Biochemist: This site pairs a greasy helix with a sheet and loops where exposed hydrophobic side chains sit among charges. How does one binder satisfy both? The target is a carboxypeptidase regulatory-like domain-containing protein from Bacteroidota.

Target sequence: MKFTGIKLAAITFAAAGLFAFNSLRSGSIKGTVSPAEGGVRAWAESSTDTLRAPVINGSYEITDAKPGSYKVIIEAKPPYKNAAKDGITVTDGQAADAGEIKLEK

Starting binder: SDEEKEKIIIKLVIEQARFSLELLSFRDRVFERLRRRAERYRKAAESGDERKQRRLFRYLYFAEGFAKRLDRYLYRKLIIHTAIVIIKILLL

Backbone model:
């Protein structure tokens, strides 16, 4: 490989590390809470992220999620207890649906 | 010579890869500790006790902010290190 080609390959490799550290695409997590007035915020936690979004009219969308497996935690207001749901997989650039989380007292 | 410059480029690439892996490993260890602590708070709050629920969410607010600042800081360090490596290669 000619010297110029080696330089270009090396620079490309070094720059590629930036993308490996930070995702090129952002995913999201959406879902609903029942009853609609019981949820205050939705939290998402993974090995690389801790994120939140408000619950509005029983719905939420947590944006800018890196790919990974998340636990969603619903912050509820009295008389409801918080709730959690595991196994929410986010892939590059896609919205993961956590489904409905029913709050209990 | 071109051979000597090529050896320097290879060393720079290896050093860049090592630096990147060390940053990722450090980030993983910190986030694992944050996750373990969050799980302890979450389990404690399962009873529905209002005080324990407040402790859980106060911690999550802290963890979110800390994790974002740490991730930004480490990414900035990676960008700077990467730029220095690229400049060194270009000057050969």
């Amino acid at each position: 490989m000619k010297f110029t080609g080696i330089k270009l390959a090396a620079i490309t490799f070094a720059a590629a590390g930036l993308f490996a550290f930070n995702s090129l695409r952002s995913g999201s997590i959406k879902g609903t809470v029942s009853p609609a007035e019981g949820g205050v915020r939705a939290w998402a936690e993974s090995s690389t992220d801790t994120l939140r979004a408000p619950v509005i009219n029983g719905s939420y969308e947590i944006t800018d999620a890196k790919p990974g497996s998340y636990k969603v935690i619903i912050e509820a207001k009295p008389p409801y207890k918080n709730a959690a749901k595991d196994g929410i997989t986010v892939t590059d650039g896609q919205a993961a649906d956590a489904g409905e989380i029913k709050l209990e007292k | 010579s071109d051979e000597e410059k090529e050896k320097i480029i290879i060393k720079l690439v290896i050093e860049q890869a090592r630096f990147s892996l060390e940053l990722l490993s450090f980030r993983d260890r910190v986030f694992e500790r944050l996750r373990r602590r969050a799980e302890r708070y979450r389990k404690a709050a399962e009873s529905g006790d209002e005080r324990k629920q407040r402790r859980l969410f106060r911690y999550l607010y802290f963890a979110e902010g800390f994790a974002k600042r740490l991730d930004r800081y480490l990414y900035r360090k990676l960008i700077i290190h990467t730029a220095i490596v690229i400049i060194k290669i270009l000057l050969l």

Structural biologist: This 92-residue binder lays two helices across both surfaces. All structures and binding effects here are predictions, not experimental findings. Each round's substitutions go into the working design, the best binder so far.

Biochemist: Does Tyr61Phe with Tyr75Ala retain, exceed or fall short of the starting design's binding?

Structural biologist: It is predicted to retain it, so the working design stands. In the second helix, Phe61 still rests against the target's Arg41, Trp43 and Arg52, but has no hydroxyl to hydrogen-bond to Arg41. Ala75 gives up most of the tyrosine's contact with target Leu18, Phe21 and Asn22. Neither loss appears critical.

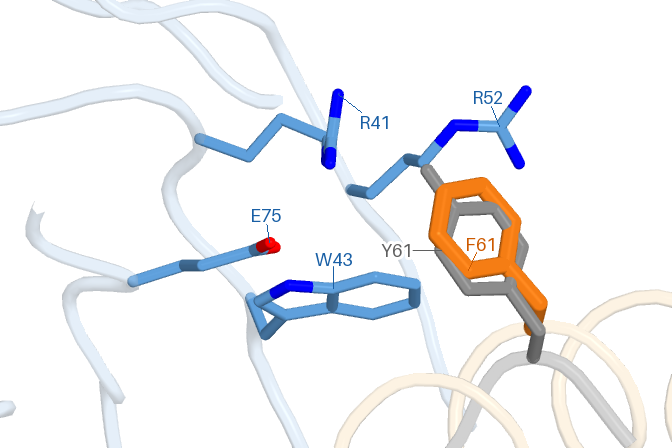
Tyr61Phe beside target Arg41, Trp43, Arg52 and Glu75, with the old side chain gray, the new one orange and target residues blue. Each close-up shows one of several predicted models, with close polar atoms joined by dashes; the description keeps to bonds found in a majority of the models.

Biochemist: Gain, loss or no change from Phe57Ala?

Structural biologist: A predicted loss. The ring lies against the target's Trp43, Ile73, Glu75 and Asn82, whereas alanine makes no lasting contact. The binder shifts, and its Phe31 leaves target Ser47 and Thr48. The ring probably anchors it on the sheet.

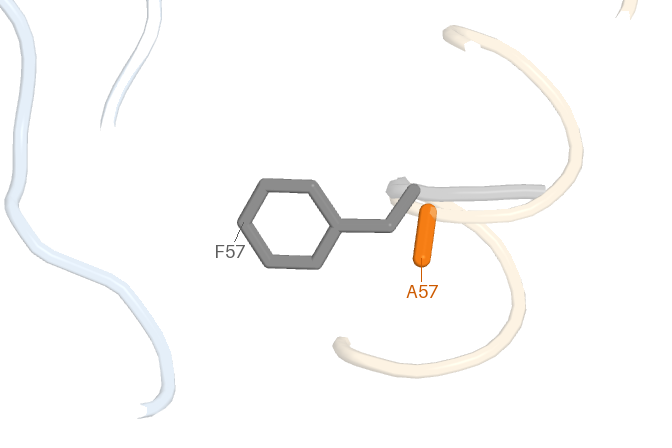
Phe57Ala, with the old binder laid onto the new pose.

Biochemist: Is Leu60Ala an upgrade?

Structural biologist: No, a large predicted downgrade, with no reliable binding pose. Leu60 sits one turn from Phe57 and also touches the target's Trp43. A methyl group is presumably too small to cover that indole.

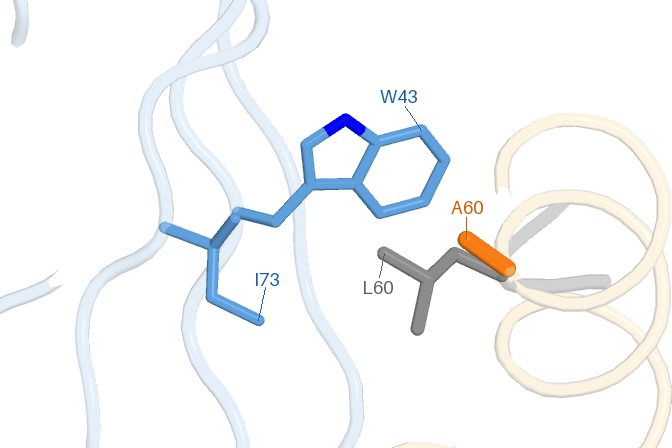
Leu60Ala laid onto the earlier pose, with target Trp43 and Ile73.

Biochemist: Can you tell me whether Gln16Ile improves or worsens binding?

Structural biologist: Neither; it looks neutral in the model. In the first helix, Gln16 rests on target Ala14, while isoleucine only grazes Phe13 and Ala14. Other contacts along the target helix come and go, and the extra hydrophobicity brings no evident benefit.

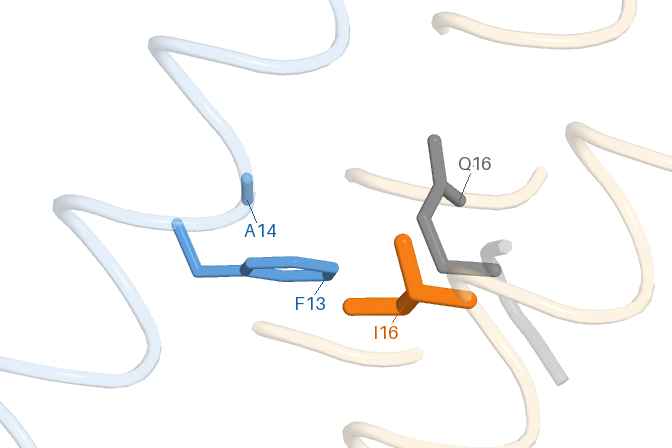
Gln16Ile near target Phe13 and Ala14.

Biochemist: Is binding preserved, improved or reduced following Leu60Met?

Structural biologist: Predicted to be preserved. Methionine covers target Trp43 as leucine does. Given the alanine result, hydrophobic bulk seems to matter more than exact shape. Leucine stays.

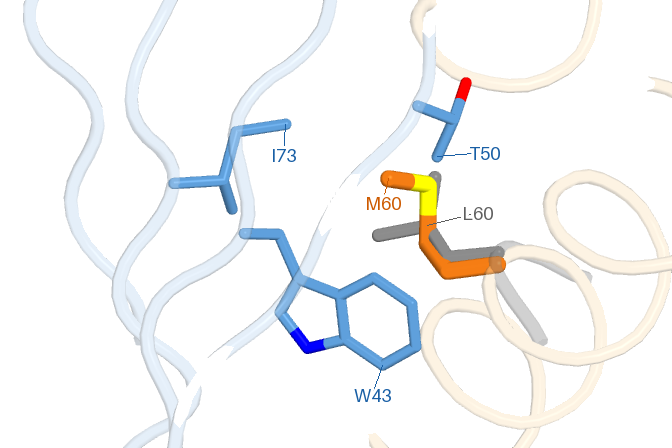
Leu60Met with target Trp43, Thr50 and Ile73.

Biochemist: I'm worried Asp2Asn with Leu34Phe might wreck binding. Should I be?

Structural biologist: No, the pair leaves predicted binding alone. Asn2 settles against target Phe3, which aspartate only brushes, while Phe34 loses leucine's faint contact with target Glu45. Both first-helix positions look peripheral.

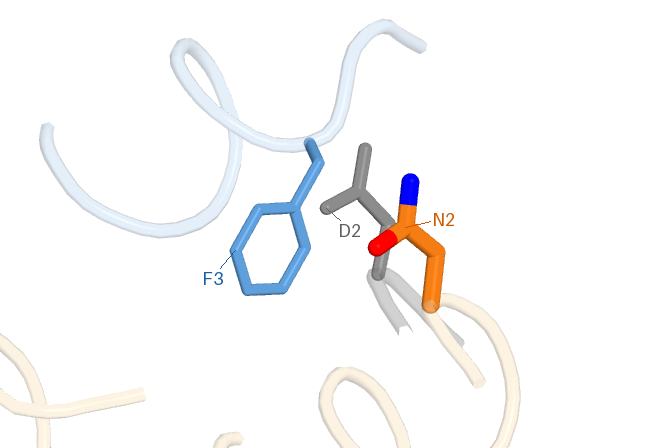
Asp2Asn beside target Phe3.

Biochemist: Does Glu39Gln with Ala45Gly match, exceed or fall short of the working design?

Structural biologist: It matches it in predicted binding. The original residues only skim the target's Lys71 and Asn82, respectively, and their replacements make no stable contact. Binder Arg42 also leaves target Ile73. There seems to be little to lose at this edge.

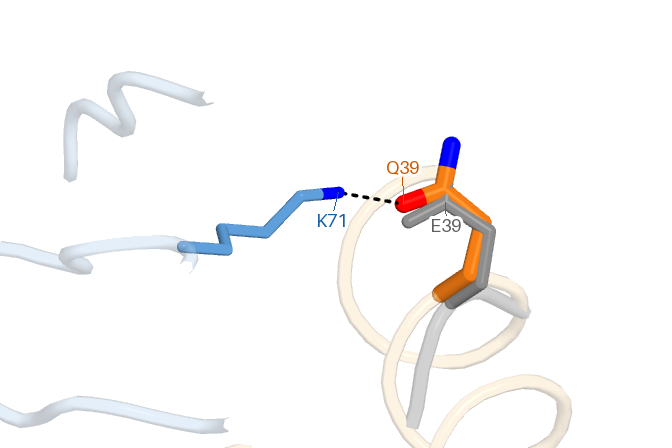
Glu39Gln near target Lys71.

Biochemist: Arg35Glu plus Glu64Met: gain, loss or no change?

Structural biologist: A large predicted loss, leaving no trustworthy pose. Binder Glu64 lies against target Thr50 and forms a salt bridge with Arg52, which methionine cannot do. Binder Arg35 hovers by target Glu45, Ser46 and Ser47, where a glutamate could be repelled. The pair doesn't tell us which substitution is responsible.

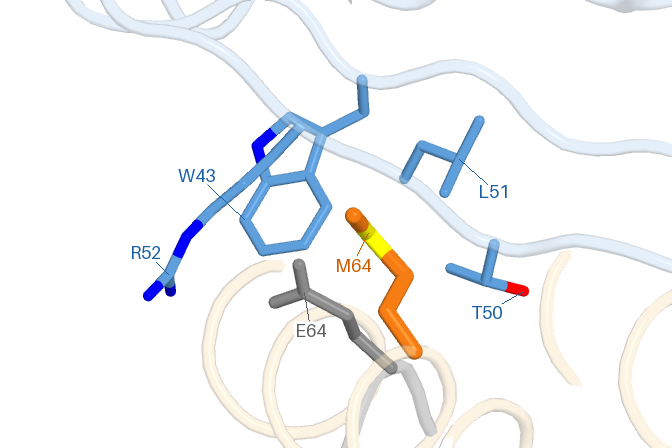
Glu64Met laid onto the earlier pose, with target Trp43, Thr50, Leu51 and Arg52.

Biochemist: Would Glu64Phe be an upgrade?

Structural biologist: No, more of a sidegrade in the prediction. The salt bridge goes, as does the one between binder Asp71 and target Lys66, but the ring spreads over target Trp43, Thr50, Leu51 and Arg52. Packing may compensate. Position 64 apparently needn't be charged, which casts suspicion on Arg35Glu without clearing methionine.

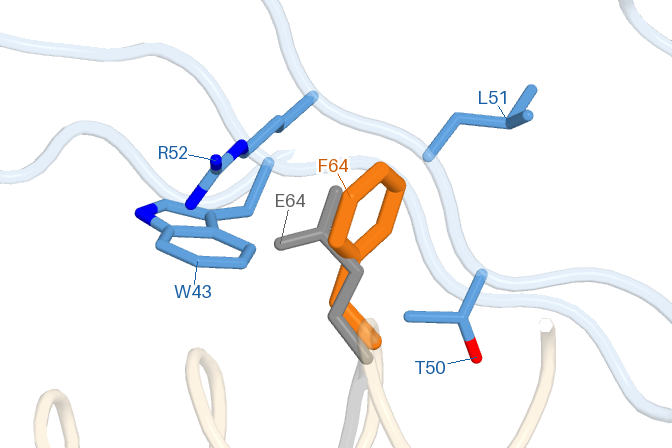
Glu64Phe with target Trp43, Thr50, Leu51 and Arg52.

Biochemist: Does Gln16His with Gln53Ser improve or worsen binding?

Structural biologist: It improves predicted binding, and the pair enters the working design. His16 keeps the contact with target Ala14 and adds a hydrogen bond to its backbone. In the second helix, Gln53 merely grazes target Ala76 and Asn82, whereas the shorter serine hydrogen-bonds to Asn82. Either bond could help, so neither substitution gets sole credit.

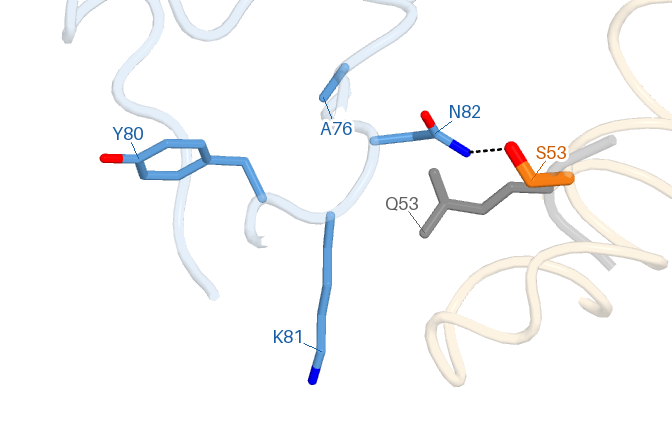
Gln53Ser with target Ala76, Tyr80, Lys81 and Asn82.

Biochemist: Is binding preserved, improved or reduced after Gly65Ala?

Structural biologist: Preserved, the model suggests. Neither residue holds a contact with the target. Alanine generally suits a helix better, but no advantage shows here, so glycine remains.

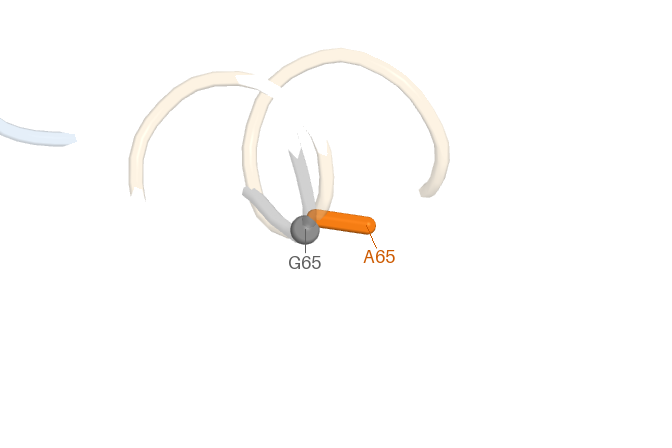
Gly65Ala in the binder.

Biochemist: Should I worry that Ala67Arg might wreck binding?

Structural biologist: No, it is expected to enhance it greatly, and it joins the working design. Alanine has no lasting target contact. Arginine reaches from the second helix to form a salt bridge with the target's Glu45, hydrogen-bond to Thr50 and the backbone of Ser46 and Ser47, and lie against Thr48 and Asp49. This acidic, oxygen-rich loop plausibly suits a long, positive side chain that donates hydrogen bonds in several directions.

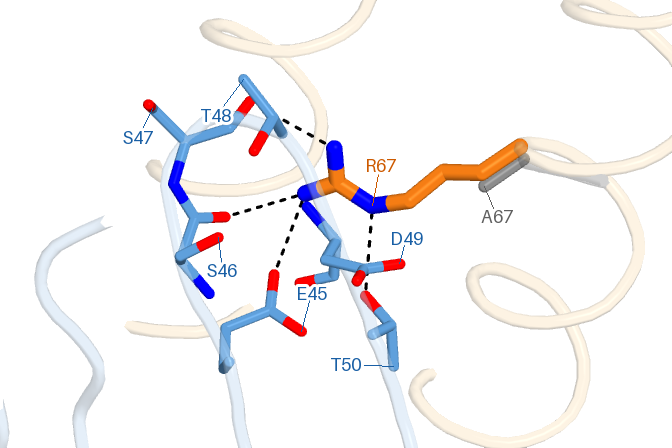
Ala67Arg with the target segment from Glu45 to Thr50.

Biochemist: Does Leu23Trp with Ala63Ser retain, exceed or fall short of that binding?

Structural biologist: It is predicted to fall short. Trp23 loses leucine's slight contact with target Phe21. Ser63 hydrogen-bonds to target Thr50, which alanine hardly reaches. The contacts don't explain the drop, but a new hydrogen bond is no guarantee of progress.

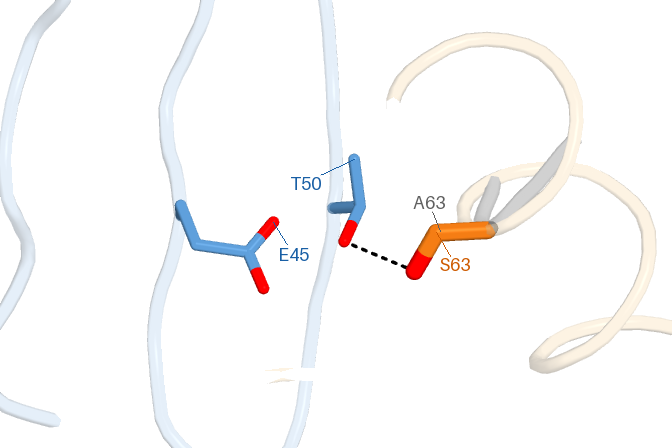
Ala63Ser near target Glu45 and Thr50.

Biochemist: Gain, loss or no change from Glu6Ile with Phe57Leu?

Structural biologist: A large computed loss. Ile6 touches the target's Phe3 and Ile6, just as glutamate does. Leu57 keeps target Glu75 but lets go of Trp43, Ile73 and Asn82, and binder Ser53 loses its hydrogen bond. Given the earlier alanine result, the missing ring is the likelier cause, though this pair doesn't isolate it.

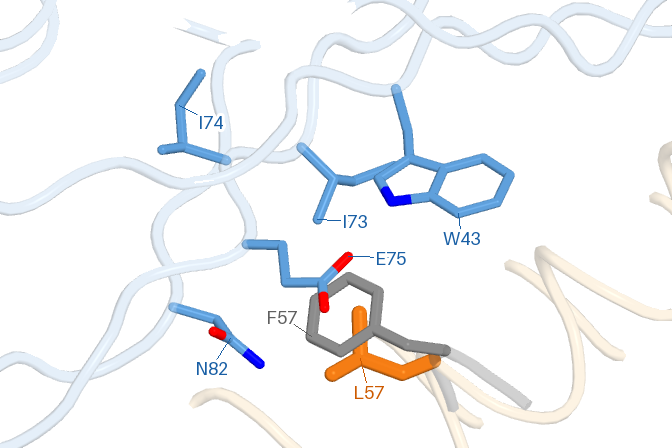
Phe57Leu with target Trp43, Ile73, Ile74, Glu75 and Asn82.

Biochemist: Is Tyr75Phe an upgrade?

Structural biologist: No, a predicted sidegrade. Phenylalanine meets the same target residues, Leu18, Phe21 and Asn22, so the hydroxyl appears dispensable. Tyrosine stays.

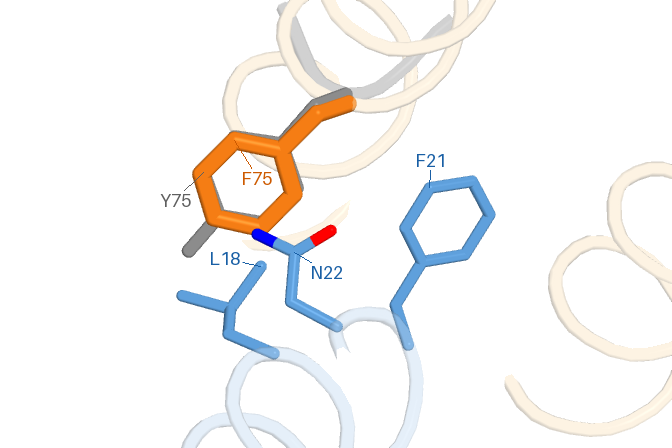
Tyr75Phe with target Leu18, Phe21 and Asn22.

Biochemist: Can you tell me whether Leu24Phe with Leu90Asp improves or worsens binding?

Structural biologist: Neither; the prediction is about level. Binder Phe24 keeps leucine's contact with target Phe21 and adds Ala20. Near the binder's C-terminus, Asp90 trades packing against target Ile11 for a backbone hydrogen bond with Lys7. These effects may be small or may cancel, and neither substitution is kept.

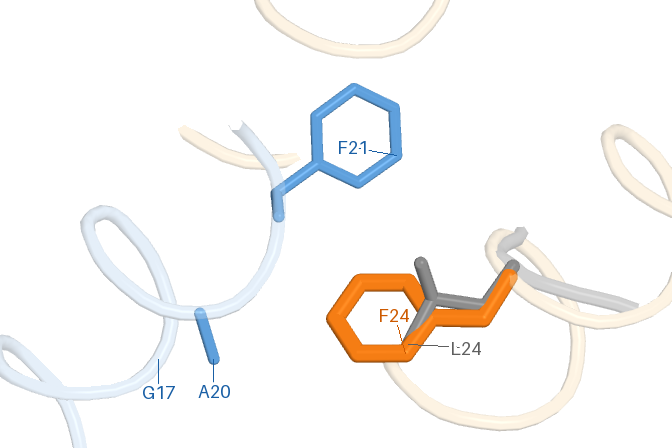
Leu24Phe with target Gly17, Ala20 and Phe21.

Biochemist: Which design comes out best overall?

Structural biologist: The one carrying Gln16His, Gln53Ser and Ala67Arg. It is predicted to bind far better than the start, with a confidently modelled interface.

Final binder: SDEEKEKIIIKLVIEHARFSLELLSFRDRVFERLRRRAERYRKAAESGDERKSRRLFRYLYFAEGFRKRLDRYLYRKLIIHTAIVIIKILLL

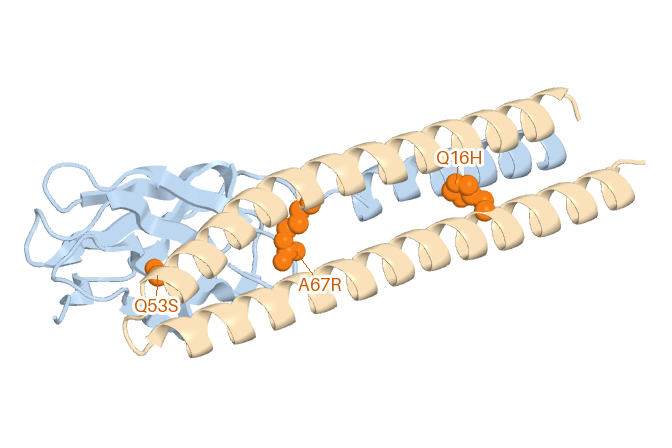
The final complex, with the target pale blue, the binder pale orange and side chains that differ from the start as orange spheres.

Biochemist: So what does this target want from a binder?

Structural biologist: On the sheet, the predictions favor hydrophobic cover for the target's Trp43: an aromatic ring at binder position 57, and leucine or methionine at 60. At 67 they favor arginine, reaching target Glu45 and the adjoining loop. His16 and Ser53 are favored as a pair, although in the final model histidine simply rests on target Ala14, while serine keeps its hydrogen bond.

Along the target helix, binder Ile9, Val13, Leu24, Leu74, Leu78, Ile86 and Ile89 supply nonpolar contact, though most are untested. Binder positions 61, 64 and 75 look tolerant.

The predictions argue against shrinking 57 or 60, against Arg35Glu with Glu64Met, and against Leu23Trp with Ala63Ser. They favor keeping the packing around target Trp43 intact while giving the acidic loop a positive hydrogen-bond donor.